The target is a DUF3768 domain-containing protein from Alphaproteobacteria.

Target sequence: MSPRLTIAELNDNFRKAFAPGTVVATRGVMALPEKVRERIVRKVRSFDDFTPDNDPHGEHDFGMIRDPDAGNIFWKIDYYDLDCEMGSPDPSDAAVTRRVLTIMLASEY

Starting nanobody (VHH), numbered sequentially along the chain: QGQLVESGGGLVQPGGSLRLSCADAGDISKSFVLAWYRQAPGKERELVARIWLNGYKDYADFVKGRFTISRDNAKSTLYLQMNSLKPEDTAMYYCARKELRIFPELYTYWGQGTRVTVSA

Predicted complex (target, then binder):
């Protein structure tokens, strides 16, 4: 029996590679200068600051980065069914899950 | 519609304290943002404080360290500890739960509010 990847491992793989799944940037992020946006993307891909306090469910599905030009940036992974109509029936099963990573400015929320 | 129910409001003298609570029948530990807003008569509803999914907190400038937002995931309850209250804090206080949808649409679910009156 081959071990399945955990939800955290699936999320880490997706966040680092931007695949498989959909990556979305909010309007505020897209309005940033290209160099600032590229720097933010690198920080999201390399994010590893998970603690029991900031990630109590251990899913590695949400984080904050700080950028000197853009301020506080949040990224979030959500789990949908393959048609993106409702939540995934099993987020630990990549075959039935469409992952969406959203990168957003804190100021937009 | 998951019900958010605020409590803990009331009449208090300037300099006093109140602790607002917001109970949710659902599981708040997975909410994208939990927040307190307030609305004084004749004014627009304004953000007071929010706590993000990862526990990060931020506050409106007028709070100036007087209020503390917190959550208790086991009790599915959001709190606002309000100290050093001033007459200008008089308002209806609302808790809110914010959720993202695909293509980052934001949905906000509101409580019915709890009144806070600060008067001499």
């Amino acid at each position: 029996m081959s071990p399945r990847l955990t939800i955290a491992e699936l999320n880490d793989n997706f966040r680092k590679a931007f695949a498989p799944g959909t990556v979305v940037a909010t309007r505020g992020v897209m309005a940033l200068p290209e160099k600032v946006r590229e720097r933010i993307v690198r920080k999201v891909r390399s994010f590893d600051d998970f603690t029991p306090d900031n990630d109590p469910h251990g899913e590695h599905d949400f984080g904050m980065i700080r950028d000197p030009d853009a301020g506080n940036i949040f990224w979030k992974i959500d789990y949908y069914d393959l048609d993106c109509e409702m939540g995934s029936p099993d987020p630990s099963d990549a075959a039935v899950t469409r992952r969406v990573l959203t990168i957003m400015l804190a100021s937009e929320y | 519609q998951g019900q958010l129910v605020e409590s803990g409001g009331g009449l208090v003298q300037p300099g006093g304290s109140l602790r607002l609570s917001c109970a949710d029948a659902g599981d708040i530990s997975k909410s994208f943002v939990l927040a307190w807003y307030r609305q004084a008569p004749g004014k627009e509803r304004e953000l007071v404080a929010r706590i993000w999914l990862n526990g990060y907190k931020d506050y409106a400038d007028f709070v100036k360290g007087r209020f503390t937002i917190s959550r208790d995931n086991a009790k599915s309850t959001l709190y606002l500890q309000m100290n050093s209250l001033k007459p200008e804090d008089t308002a209806m206080y609302y808790c809110a739960r914010k959720e993202l949808r695909i293509f980052p649409e934001l949905y906000t679910y509101w409580g019915q509010g709890t009144r806070v009156t600060v008067s001499a």

All structures and shifts in binding described here are computed predictions, not experimental observations.

The first candidate, L106M in the binder's CDR3, is predicted to engage the target about as strongly as the starting design. Methionine rests against target Y109 just as leucine does, so either hydrophobic side chain seems to serve. Nearby, binder P104 loses touch with target V24 and T26, while binder F103 picks up V24. The starting design remains the current lead.

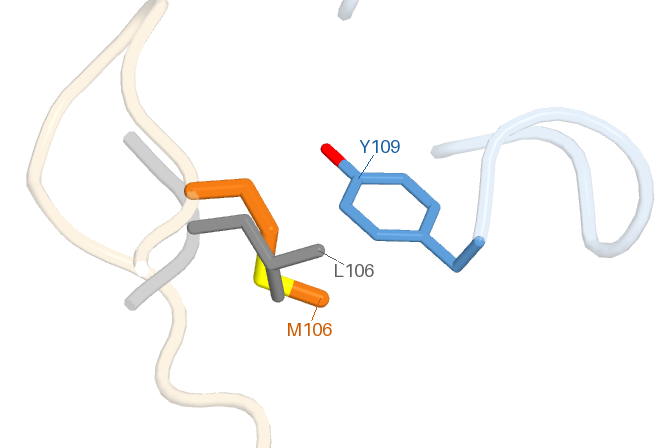
L106M is shown beside target Y109, with the old side chain in gray, the new one in orange and the target in blue. The close-ups each come from a single predicted structure, whose polar contacts are dashed; the discussion ignores those that don't recur across predictions.

Incorporating R50W+L106V is expected to reduce affinity. In the current lead, R50 of CDR2 lies against target Y109 and hydrogen-bonds to its backbone, and binder L106 touches the same tyrosine. The variant cannot be placed reliably on the target. Tryptophan may fail to reproduce arginine's hydrogen bond, or valine may be too short to reach the ring.

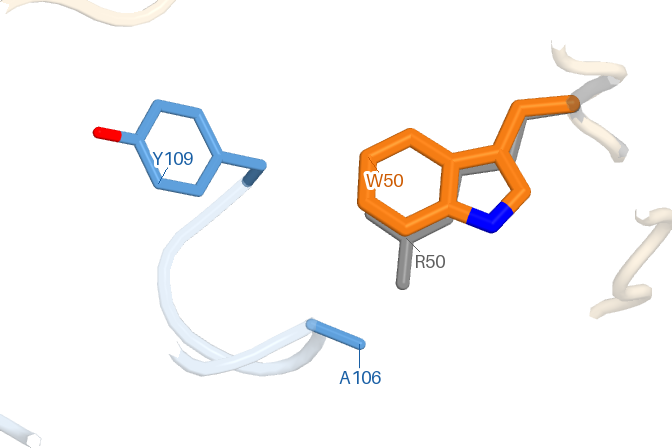
R50W is overlaid on the earlier design's pose, near target A106 and Y109.

With L53P+Y56V, the modelled complex is less stable. Binder L53 normally leans on target F62 and K76, while binder Y56 covers target M64 and hydrogen-bonds to N72. No dependable pose emerges, but valine has neither the reach nor the hydroxyl of tyrosine, and proline could distort CDR2.

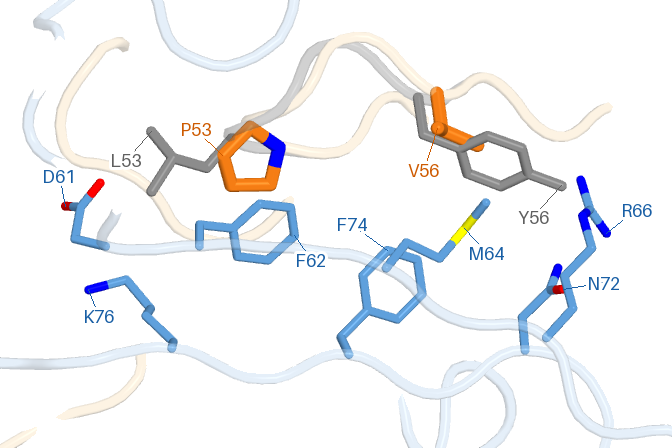
L53P+Y56V is shown with target residues including F62, M64, N72 and K76.

The K30D+I102V candidate is predicted to bind less strongly than the current lead. K30, in CDR1, lies along target H57 and forms a salt bridge with E59, and I102, in CDR3, contacts target Y80 and C84. The new arrangement is uncertain. Aspartate would bring a negative charge toward the glutamate and valine would trim a hydrophobic contact, so either could contribute.

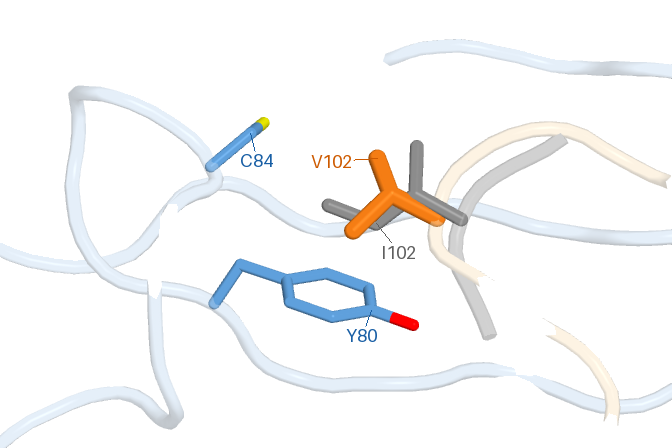
I102V is shown beside target Y80 and C84.

Introducing R50E+I102P lowers the computed affinity and leaves the binding geometry unresolved. A glutamate side chain cannot donate the hydrogen bond that arginine gives to the backbone of target Y109. Proline, meanwhile, would constrain CDR3 where isoleucine meets target Y80 and C84.

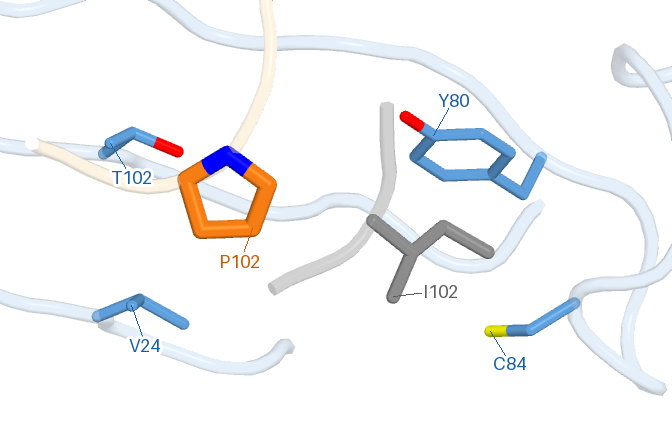
I102P is superimposed on the earlier design's pose, among target V24, Y80, C84 and T102.

If the binder acquires R50I+I102F, the complex is expected to be less stable. Isoleucine has no polar group to offer the backbone of target Y109, and phenylalanine may fit poorly against target Y80 and C84, though there is no trustworthy pose to check. The recurring losses when R50 is replaced suggest that it matters, but each comes with another change.

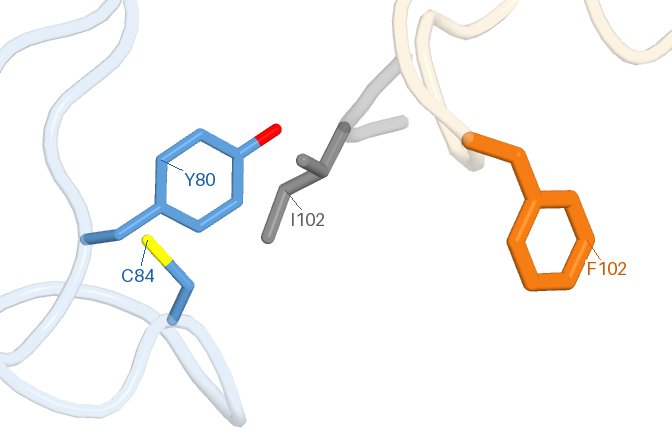
I102F is shown next to target Y80 and C84.

The F32L candidate is predicted to hold the target about as well as the current lead. In CDR1, F32 touches target F62, K76, M104 and Y109. Leucine keeps all but K76, and binder K30 also slips off target H57. A hydrophobic side chain without a ring appears adequate here, but with no gain the change is not kept.

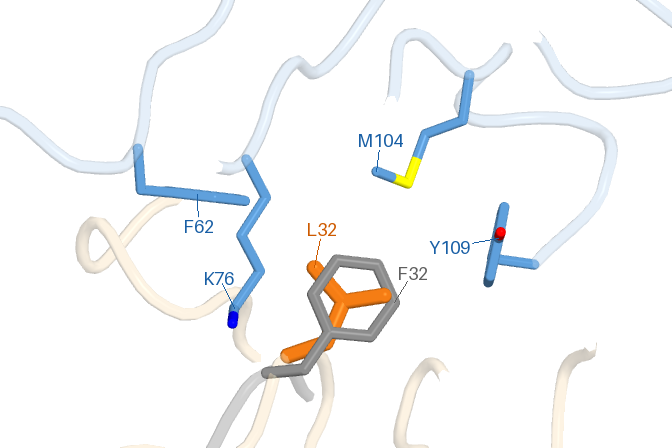
F32L is shown among target F62, K76, M104 and Y109.

Incorporating W52M+L100I reduces the predicted affinity. The binder's W52 spreads across target F62, F74, A106 and Y109, and its L100 sits against target M104 and Y109. Flexible methionine may be a poor substitute for a broad ring in such aromatic surroundings. With paired changes and no reliable placement, that remains an inference.

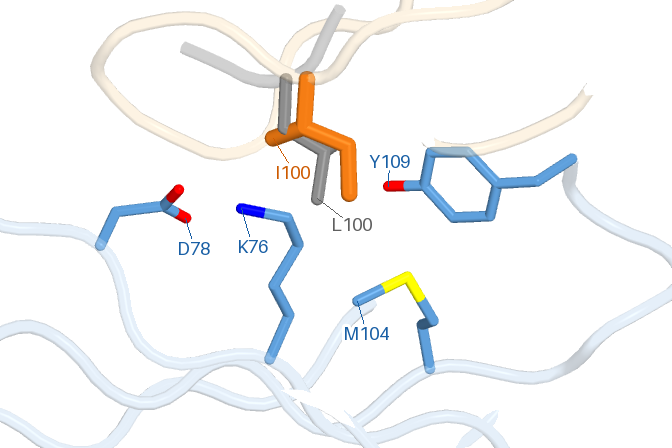
L100I is shown with target K76, D78, M104 and Y109.

The K30R+I102L candidate is predicted to engage the target more strongly than the current lead. Arginine preserves the salt bridge to target E59 and the packing against H57, and adds a hydrogen bond to that histidine, as its donor-rich guanidinium group readily can. Leucine still contacts target Y80 and C84, and its backbone now hydrogen-bonds to Y80, perhaps because the different branching lets the loop settle. Either change or both may be responsible, and the pair is carried forward as the current lead.

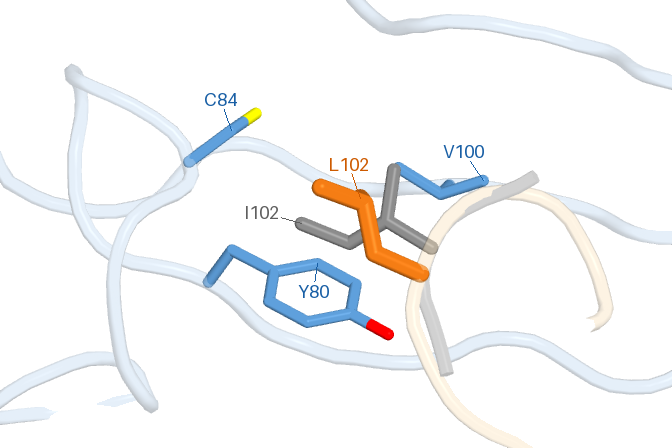
I102L is shown with target Y80, C84 and V100.

Adding W52F+R101T leaves the expected affinity about the same. Phenylalanine gives up target A106 but retains F62, F74 and Y109, which suggests that a smaller ring can do most of tryptophan's work. Binder position 101 only grazes target Y80, whether as arginine or threonine. Neither change is retained.

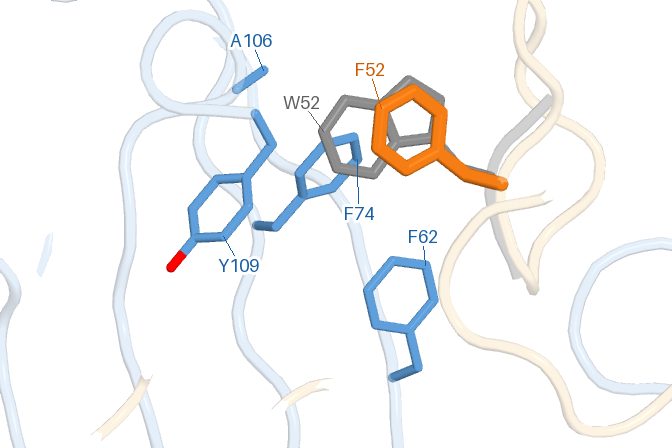
W52F is shown among target F62, F74, A106 and Y109.

With L53Q+L100I, the modelled complex becomes more stable. Glutamine stays against target F62, as leucine does, and adds hydrogen bonds to target D61 and K76, so a polar tip seems to suit these charged neighbours. Isoleucine at binder position 100 keeps target M104 but loses Y109. Elsewhere in CDR3, F103 gains packing against target V24 and T102, while L102 loses its backbone hydrogen bond to target Y80. The contributions cannot be separated, and both changes enter the current lead.

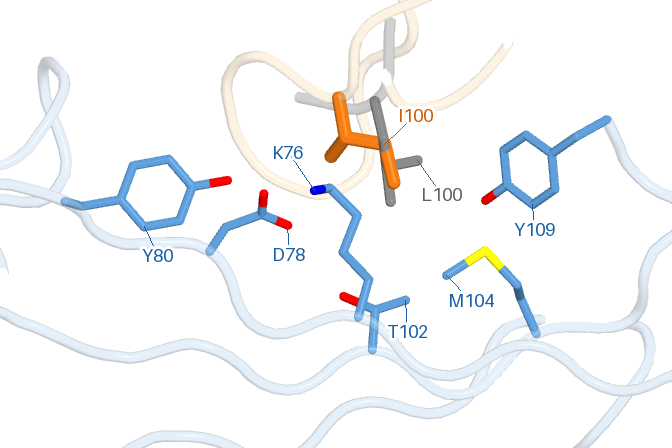
L100I is shown with target residues including T102, M104 and Y109.

The K98V+I100L candidate is predicted to bind less strongly than this lead. Binder K98 only brushes target Y109, and valine makes no persistent contact. The restored leucine touches target T102 as well as M104, and binder L102 regains its backbone hydrogen bond to target Y80. These contacts do not explain the decline, and the binder keeps K98 and I100.

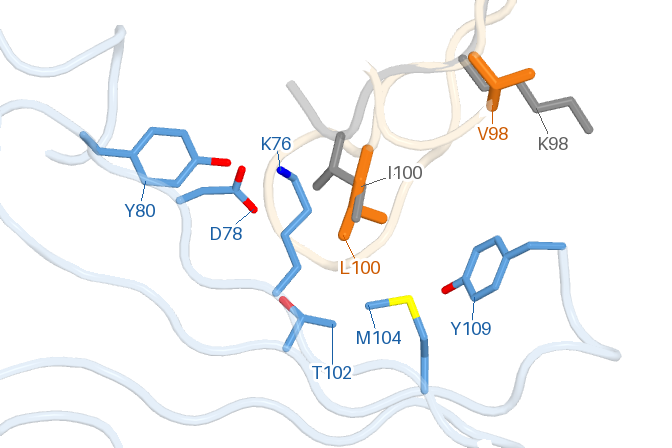
K98V+I100L is shown with target residues including Y80, T102, M104 and Y109.

Introducing W52Q alone sharply reduces the computed affinity, and no convincing bound arrangement is found. Glutamine puts a smaller, polar group where the indole lies against target F62, F74, A106 and Y109. Set beside the tolerated phenylalanine and the loss in the methionine pair, this suggests that the site needs an aromatic face.

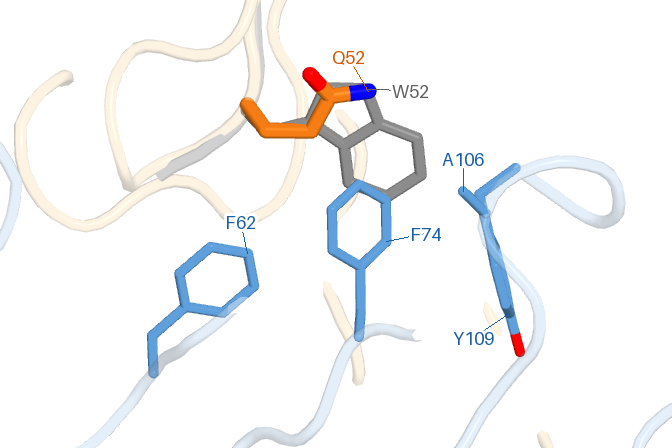
W52Q is shown with target F62, F74, A106 and Y109.

Once the binder acquires Q53K, the complex is predicted to be more stable. Glutamine's hydrogen bonds to target D61 and K76 give way to a salt bridge with D61, while contact with F62 persists. Binder I100 also comes to rest on target Y109. Lysine probably suits the spot because its methylene chain can lie along the ring while its charge reaches the aspartate. The gain belongs to this single change, which joins the current lead.

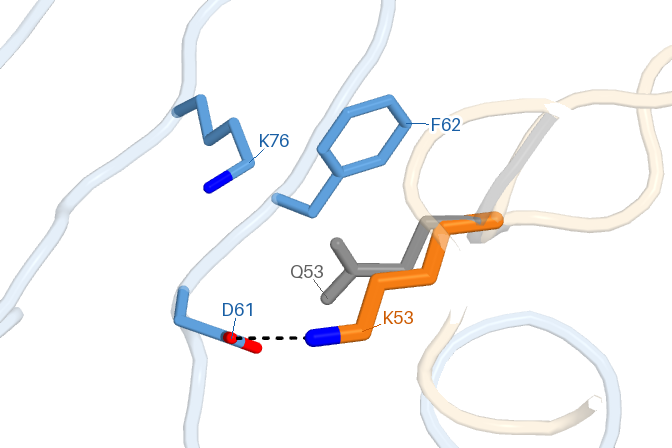
Q53K is shown beside target D61, F62 and K76.

The W52F+I100P candidate is predicted to engage the target far less strongly than the current lead. Phenylalanine again keeps target F62, F74 and Y109 and loses A106. Proline contacts target D78 instead of Y109, binder R101 loses a backbone hydrogen bond to target Y80, and binder F103 leaves target T26. Because W52F is tolerated in an earlier pairing, distortion of CDR3 by proline is the likelier cause, although it is not tested alone.

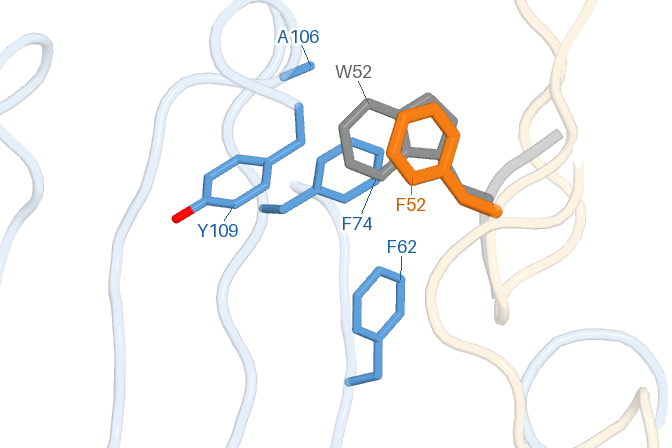
W52F is shown against target F62, F74, A106 and Y109.

Incorporating R50Y+K53R is expected to reduce affinity greatly. Arginine at binder position 53 keeps lysine's salt bridge to target D61 and its contact with F62. In the current lead, R50 hydrogen-bonds to the backbone of target A106 and Y109, whereas tyrosine scarcely meets either. Binder F32 also loses target Y109, binder R101 its backbone bond to target Y80, and binder F103 its contact with target T102. The pattern points toward R50 as an anchor for the wider interface, without excluding a cost from K53R.

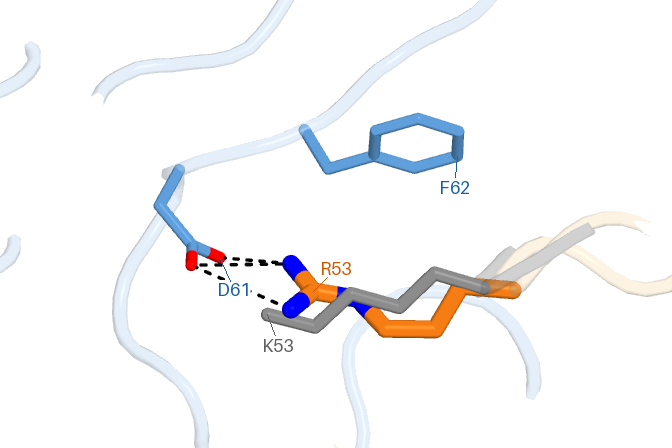
K53R is shown beside target D61 and F62.

With N54R in the binder, the modelled complex is far less stable. The asparagine sits against target F62, and the arginine variant has no well-defined pose. A much longer, charged side chain may crowd this part of CDR2, or the loop may depend on a backbone shape that asparagine adopts easily. The contacts cannot settle which.

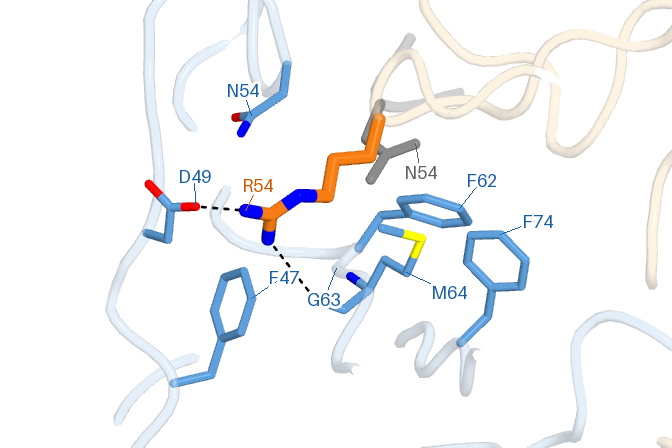
The binder's N54R is shown with target residues including D49, N54, F62, M64 and F74.

The W52Q candidate, now made on the lead carrying K53, is again predicted to bind far less strongly. It removes the ring that covers target F62, F74, A106 and Y109, and once more the binder cannot be positioned with confidence. A neighbouring lysine able to pair with target D61 apparently does not make up for that packing, so W52 stays.

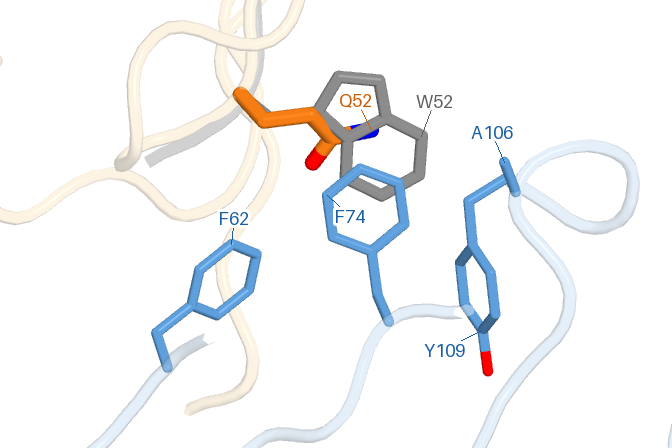
W52Q is laid onto the earlier design's pose, with target F62, F74, A106 and Y109.

The best design overall carries K30R+L53K+L100I+I102L. Its predicted binding is far better than that of the starting design, with moderate confidence in the modelled interface.

Final sequence: QGQLVESGGGLVQPGGSLRLSCADAGDISRSFVLAWYRQAPGKERELVARIWKNGYKDYADFVKGRFTISRDNAKSTLYLQMNSLKPEDTAMYYCARKEIRLFPELYTYWGQGTRVTVSA

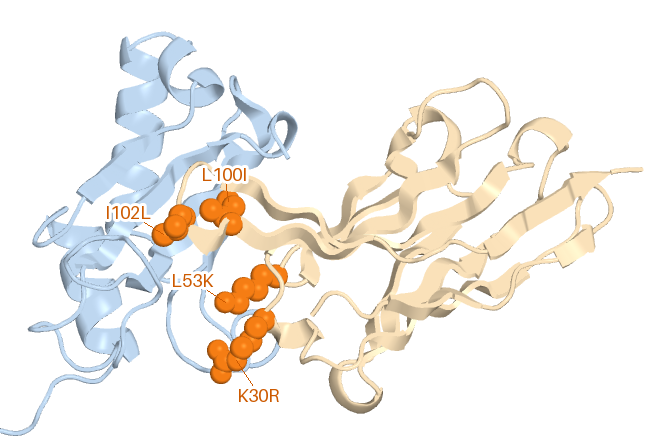
The whole final complex is shown with the target in pale blue, the binder in pale orange and the side chains that differ from the start as orange spheres.

For this target, the predictions favor a hydrophobic centre with positive charges placed beside particular acidic residues. Binder position 52 needs an aromatic ring against target F62, F74 and Y109, with tryptophan retained and phenylalanine tolerated in one pairing. Binder positions 32 and 106 are more forgiving, accepting leucine and methionine respectively. Lysine at binder position 53, paired with target D61, is the only gain traced to a single change, while arginine at position 30, facing target H57 and E59, belongs to a favored pair. The binder's R50, bonded to the target backbone, and its Y56, reaching target M64, F74 and N72, both look worth keeping, though neither is changed alone.

In CDR3, the predictions favor the combinations containing I100 and L102, which lie against target Y109 and Y80, in a loop that also lets the R101 backbone bond to Y80 and F103 cover target V24, T26 and T102. They argue most directly against glutamine at binder position 52 and arginine at 54. On the evidence of paired changes, they also discourage replacing R50, putting an acidic residue at 30, or introducing proline at 53, 100 or 102.